Side-chain substitutions in an antibody Fv against a NUMOD4 domain-containing protein

The binder covered a surface of this NUMOD4 domain-containing protein formed mainly by short strands and their connecting loops, where acidic and hydrophobic side chains lay close together. All structures and binding effects described here came from computation rather than experiment.

Target: MIEEWKDIKGYEGLYQVSNLGRVKSKYRKSERILKPVKAIDIANGEWNEYRSIRECARQLSLNHGNISNCLQGRCKQVGGYVFKYAN

Starting Fv: VH: EVQLVESGGGLVKPGGSLRLSCAASGFTVSDDAMHWVRQAPGKGLEWVSSIHPIGNAIYYADSVKGRFTISRDNSGNSLFLQMNSLRVEDTAVYYCARSRRGYGSPHSSRIFENWGQGTLVTVSS VL: QSVLTQTPSASGTPGQRVTISCSGSRSNIGRSRVYWFQQFPGAAPQLLIYRNDKRPSGVPARFSGSKSDTSASLAISGLRSEDEAHYYCAAYDRSTLQYVFGGGTKVTVL

Co-folded model of the target and the binder:
Amino acid sequence: MIEEWKDIKGYEGLYQVSNLGRVKSKYRKSERILKPVKAIDIANGEWNEYRSIRECARQLSLNHGNISNCLQGRCKQVGGYVFKYAN
Amino acid sequence: EVQLVESGGGLVKPGGSLRLSCAASGFTVSDDAMHWVRQAPGKGLEWVSSIHPIGNAIYYADSVKGRFTISRDNSGNSLFLQMNSLRVEDTAVYYCARSRRGYGSPHSSRIFENWGQGTLVTVSS
Amino acid sequence: QSVLTQTPSASGTPGQRVTISCSGSRSNIGRSRVYWFQQFPGAAPQLLIYRNDKRPSGVPARFSGSKSDTSASLAISGLRSEDEAHYYCAAYDRSTLQYVFGGGTKVTVL
């Protein structure tokens, strides 16, 4: 299957979605496929997946830059979570 | 069936040392979070230390940092607490406890699901 | 000094409803799940409620848990003499990365 991209209605020029379920941002005239993030709770081992670092930060009420630092290996945890990219 | 059996308690003078052991069966010690929780005579529960499988993270209560060391031995399926520089206020029954790890949402994790019967540590002159 | 604040005692007659409160902060109850433990004299604690309001197999339905904001509550409906015990709440604190317990509530059946 060849991946095809369509504008999201109401967000033309900003976001597109593919027939394979990926989303890319065209914000600031650059294209970026959003990277899902997994947050794993140290206390109980439960995890959730978020579509992006910013969404993860919003849902967990954490600083997105601190999550990014953990993904890059510069810290071990934020708020009792460890992080990795989902794919 | 999960079982936890603590040992190594006893009477010791202030400044002394003890090593507590917890023999585990019915699960693999390295797969779950393991804890020490203590209870002074007639008092409530106080968390002491945990060792987590995720990130291989180890944490201590402020009252024991620098004096106590938690560890585990996978070959013997056991948890340990090395207690140094003991003080009278460390007198308590020490419990070994296990938390069952969850696997994603909505899976059920259970914190402090299993407890041993405890071992008494008395620190007295 | 327990980090979570519980009422020190509660009592009722058989058949009554008893409610135990547990008060914490945004860093513990506000951002993590609450667990309750029952402890009979001379025995180790036993898990009674996990993840705010779930009962392990074997725990009677008359035990129920709830959480709102930074507080939690344990209710015992249809109180029985065998419910006479100490009850402790617990939560994970995300700022210190420690587990915290309440000071315990002694439930007396009159």

Numbering runs sequentially along each chain, not by an antibody scheme. Binder residues are marked VH or VL, and unmarked residues are the target's. Each variant was built on and compared with the reference, the best design up to that point.

1. VH Y59->D / VL Y99->V lowered predicted binding relative to the starting Fv. VH Y59 had only grazed I42 and Q77, whereas VL Y99 had lain against A43 and hydrogen-bonded to its backbone. Valine cannot form that side-chain bond, a possible cause, but the variant could not be placed reliably.

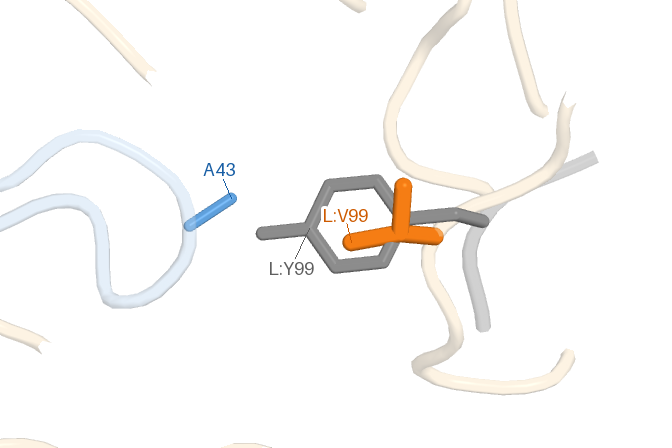
VL Y99->V beside target A43, with the old side chain gray, the new one orange and the target blue. Throughout, dashed lines are the polar contacts of just the one model drawn; a bond that most other predictions lack is treated as absent in the text.

2. With VH G104->H / VL R33->N, predicted binding weakened sharply. VH G104 had skimmed W47, and VL R33 had formed a salt bridge with E46. The new pose was uncertain, but a shorter, neutral asparagine could not have preserved that charge pair.

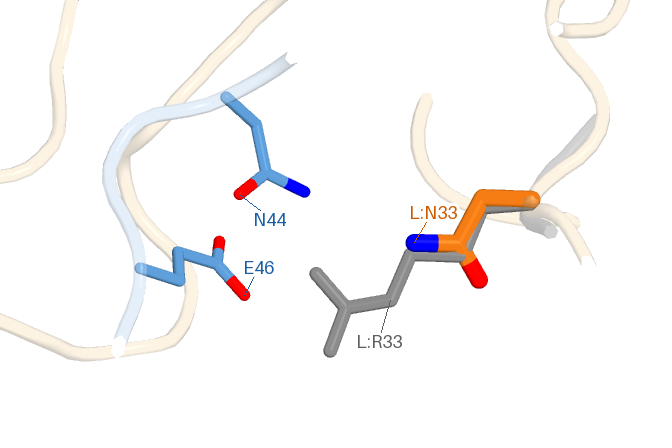
VL R33->N overlaid on the reference pose, with target N44 and E46.

3. VH Y103->F / VL R51->K / VL R94->S rendered the binder much less potent in the prediction, leaving no dependable pose. VH Y103 had brushed W47, and VL R51 had paired with E46. VL R94 had paired with D41, bonded to the G79 backbone and rested against Y81. Serine offers neither arginine's charge nor its reach, making it a likely contributor.

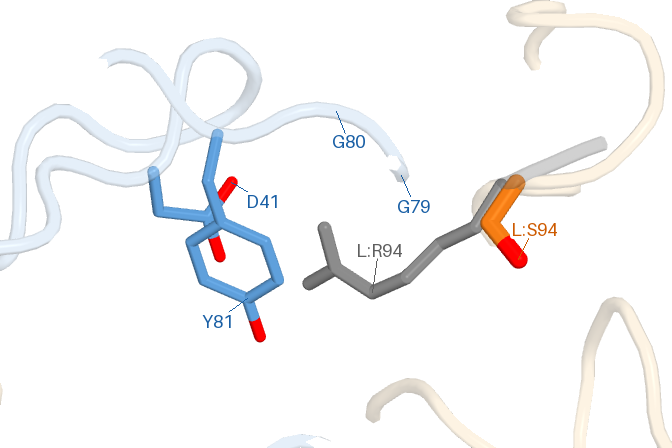
VL R94->S overlaid on the reference pose, with target D41, G79, G80 and Y81.

4. The VH H52->Y / VL R31->N variant was predicted to be a stronger binder and became the reference. In CDR-H2, tyrosine gave up histidine's hydrogen bond to the I42 backbone but covered both I42 and A43. VL N31 lost the arginine's bond to the L60 backbone and only grazed S61, while VL R94 gained a bond to Y81. Broader nonpolar contact may have outweighed the losses.

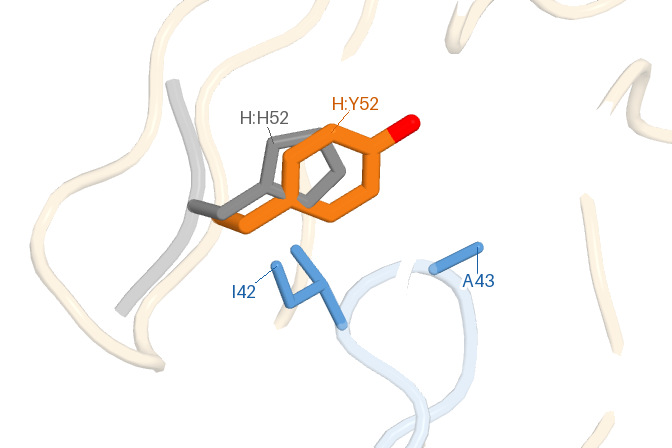
VH H52->Y beside target I42 and A43.

5. With VH I54->L / VL L97->T / VL Y99->D in place, computed binding was far weaker. The original side chains had contacted I42, Q77 and A43, respectively. Their replacements could not be located with confidence, though two of them made the interface more polar, perhaps at the expense of packing.

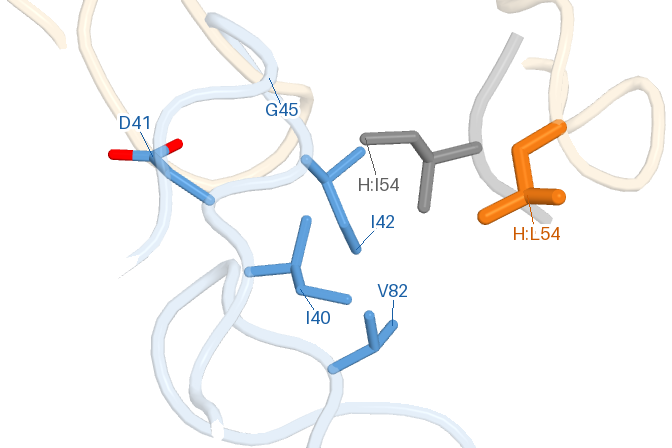
VH I54->L overlaid on the reference pose, with target I40, D41, I42, G45 and V82.

6. VH R101->F raised predicted binding and was carried forward. In CDR-H3, arginine had packed only against G45, whereas phenylalanine spanned A43, N44 and G45. The gain belonged to this substitution alone, probably because a flat ring could lie closely along a turn with small side chains.

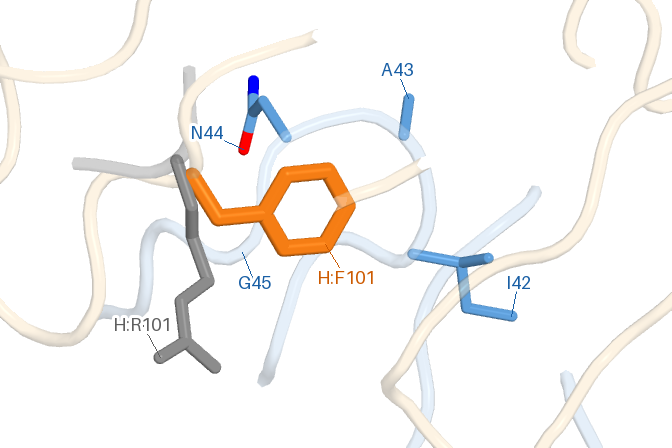
VH R101->F beside target I42, A43, N44 and G45.

7. With VH H107->Y, modelled binding weakened greatly. Histidine had made glancing contact with E46, while tyrosine found no lasting partner. Losing so light a contact did not explain so large a drop.

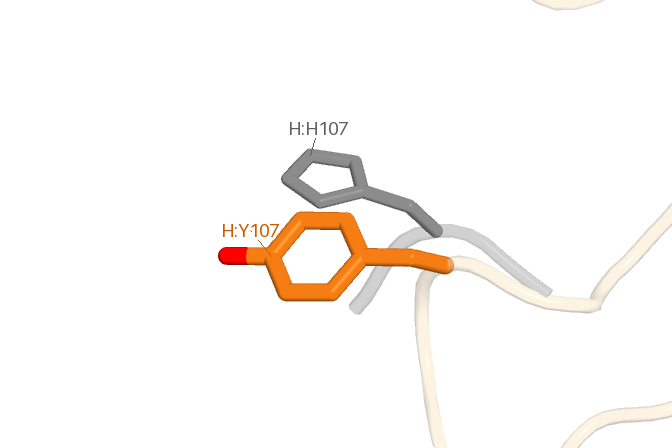
VH H107->Y with the reference overlaid on the new pose and no target residue near enough to draw.

8. VH R100->Y / VH H107->Y / VL N31->R made the binder more potent in the prediction, and all three were retained. VH Y107 now hydrogen-bonded to N48, and the restored VL R31 brushed S61 and Y81. Neither residue at VH 100 held a contact with the target. Since VH H107->Y alone had been unfavorable, its effect apparently depended on one or both accompanying substitutions.

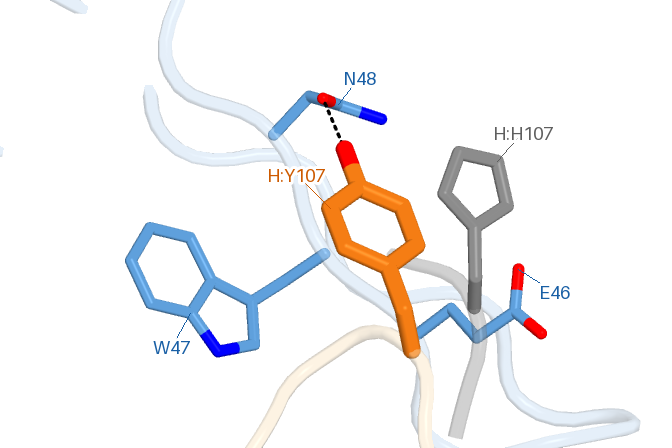
VH H107->Y beside target E46, W47 and N48.

9. The VH N56->D / VH Y107->V / VL R33->S variant was a weaker predicted binder than the reference. Valine lost the bond to N48 and only skimmed E46, and serine gave up the E46 salt bridge. VH 56 stayed clear of the target. VH P106 also left W47, and a new backbone hydrogen bond between VH S109 and E46 apparently did not compensate.

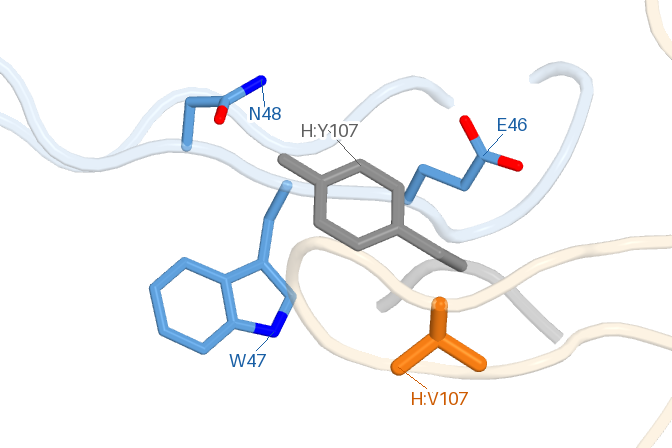
VH Y107->V beside target E46, W47 and N48.

10. With VH A57->F / VH G102->S / VH I111->A in place, predicted binding was stronger, giving a new reference. Where alanine had just reached I42, VH F57 packed against I42, K76, Q77 and V82. VH S102 lightly touched N44 and E46, and VH A111 gave up the isoleucine's contact with N44. VH Y107 and VH S109 engaged E46 more closely, while VL Y99 lost its grip on A43 and VH P106 left W47. The added ring was the likeliest source of the gain, though it was not tested alone.

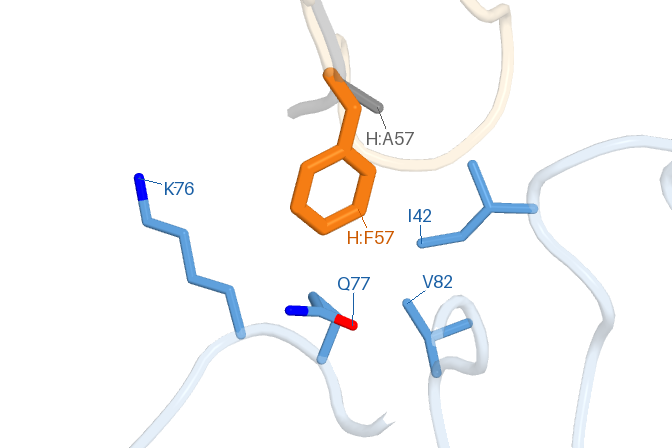
VH A57->F beside target I42, K76, Q77 and V82.

11. VH I54->N / VL R94->H sent predicted binding steeply down, and the Fv adopted a different pose. VH I54 had packed against G45 and V82, but asparagine only grazed Q77, G79 and G80. Histidine lost the arginine's hold on D41, G79 and Y81 and merely brushed N48. Removing a hydrophobic contact and a salt bridge together may have unseated the binder.

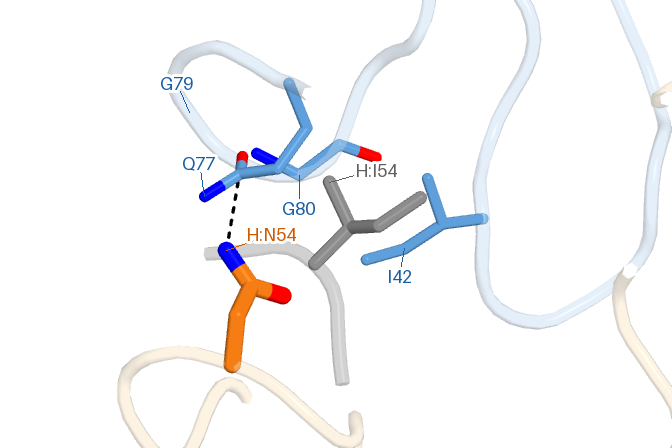
VH I54->N with the reference overlaid on the new pose, near target I42, Q77, G79 and G80.

12. With VH Y52->H / VH S102->G / VH Y107->N, computed binding weakened markedly. VH H52 and VH G102 recovered their original hydrogen bonds to the I42 and N44 backbones, and VL Y99 regained its bond to A43. However, VH Y107 had packed against E46 and W47 and hydrogen-bonded to W47, whereas asparagine offered only a backbone bond to E46. VH S109 also lost its bond to N44. The added polar contacts seemed a poor exchange for the tyrosine's fit.

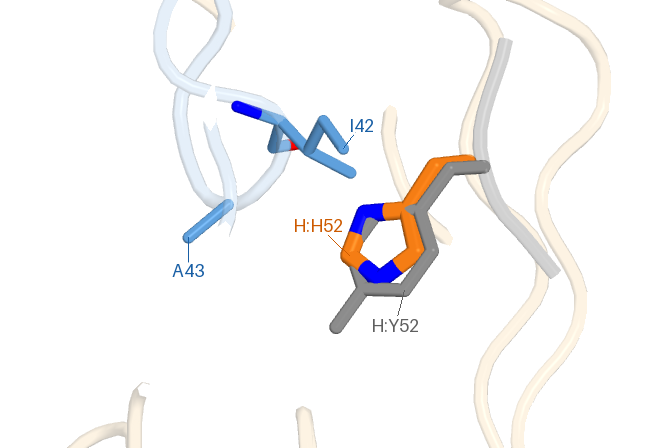
VH Y52->H beside target I42 and A43.

13. VH Y107->L / VH S109->R / VL R94->P left the binder far less potent in the prediction, with no trustworthy pose. Three well-connected residues went at once, including VH S109, which had hydrogen-bonded to N44 and E46. Arginine may have been too bulky there, and neither leucine nor proline could supply the side-chain hydrogen bonds of the residue it replaced.

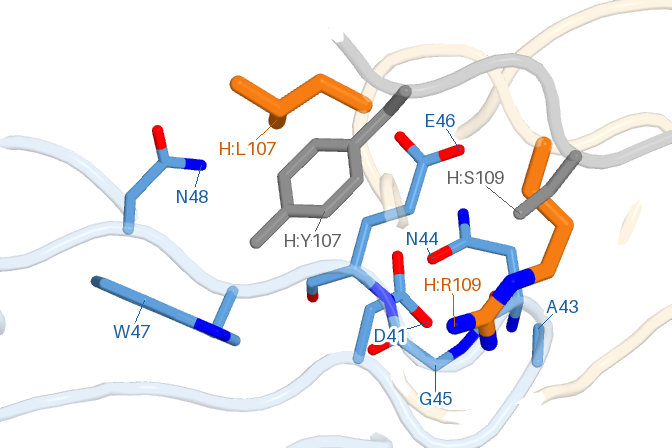
VH Y107->L / VH S109->R overlaid on the reference pose, with target D41 and A43 through N48.

14. The VH F57->G / VH F101->S variant was predicted to bind much more weakly. Glycine lost all the ring's contacts around I42 and V82, and serine only skimmed A43 and N44. VH Y103 took up contact with G45 and VL Y99 with A43, but VH I54 and VH Y107 lost contacts, suggesting that the rings had also helped seat other residues.

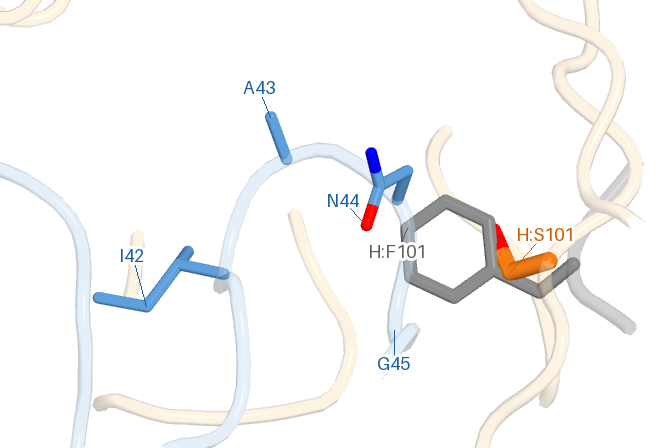
VH F101->S beside target I42, A43, N44 and G45.

15. With VH F57->N / VH F101->I / VL Y99->F in place, predicted binding was far weaker. VH N57 only brushed I42 and K76, and VH I101 kept N44 but not A43 or G45. VL F99 moved against A43 and VH Y103 gained contacts, yet VH I54 and VH Y107 again loosened. Isoleucine's narrower coverage suggested that shape mattered along with hydrophobicity.

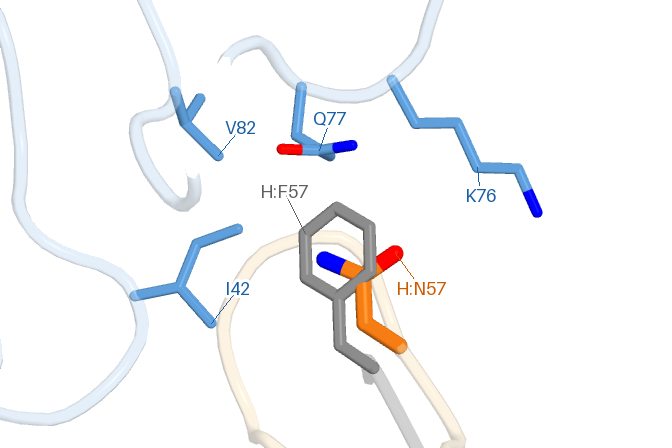
VH F57->N beside target I42, K76, Q77 and V82.

The best design was variant 10, with a confidently modelled interface and predicted binding far above that of the starting Fv. It carried VH H52->Y / A57->F / R100->Y / R101->F / G102->S / H107->Y / I111->A, with VL back at its original sequence.

Final Fv: VH: EVQLVESGGGLVKPGGSLRLSCAASGFTVSDDAMHWVRQAPGKGLEWVSSIYPIGNFIYYADSVKGRFTISRDNSGNSLFLQMNSLRVEDTAVYYCARSYFSYGSPYSSRAFENWGQGTLVTVSS VL: QSVLTQTPSASGTPGQRVTISCSGSRSNIGRSRVYWFQQFPGAAPQLLIYRNDKRPSGVPARFSGSKSDTSASLAISGLRSEDEAHYYCAAYDRSTLQYVFGGGTKVTVL

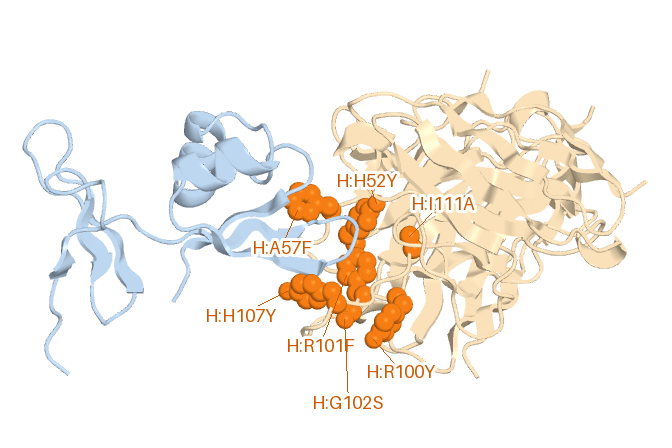
The final complex, with the target pale blue, the binder pale orange and side chains that differ from the start shown as orange spheres.

The predictions favored aromatic coverage of the target's I42 to W47 segment and the adjoining V82 patch. VH Y52 covered I42 and A43, VH F101 lay along A43 to G45, and VH F57 reached from I42 to K76, Q77 and V82, with the hydrophobic VH I54 alongside. VH Y107 suited E46 and W47, though only in the company of other substitutions, and the small, polar VH S109 bonded to N44 and E46. The acidic residues were met by arginines, VL R33 and VL R51 at E46 and VL R94 at D41, while VL Y92 and VL L97 rested against A43 and Q77. The predictions argued against replacing those arginines, shrinking the rings or trading packing for extra hydrogen bonds, although most of that evidence came from combined substitutions.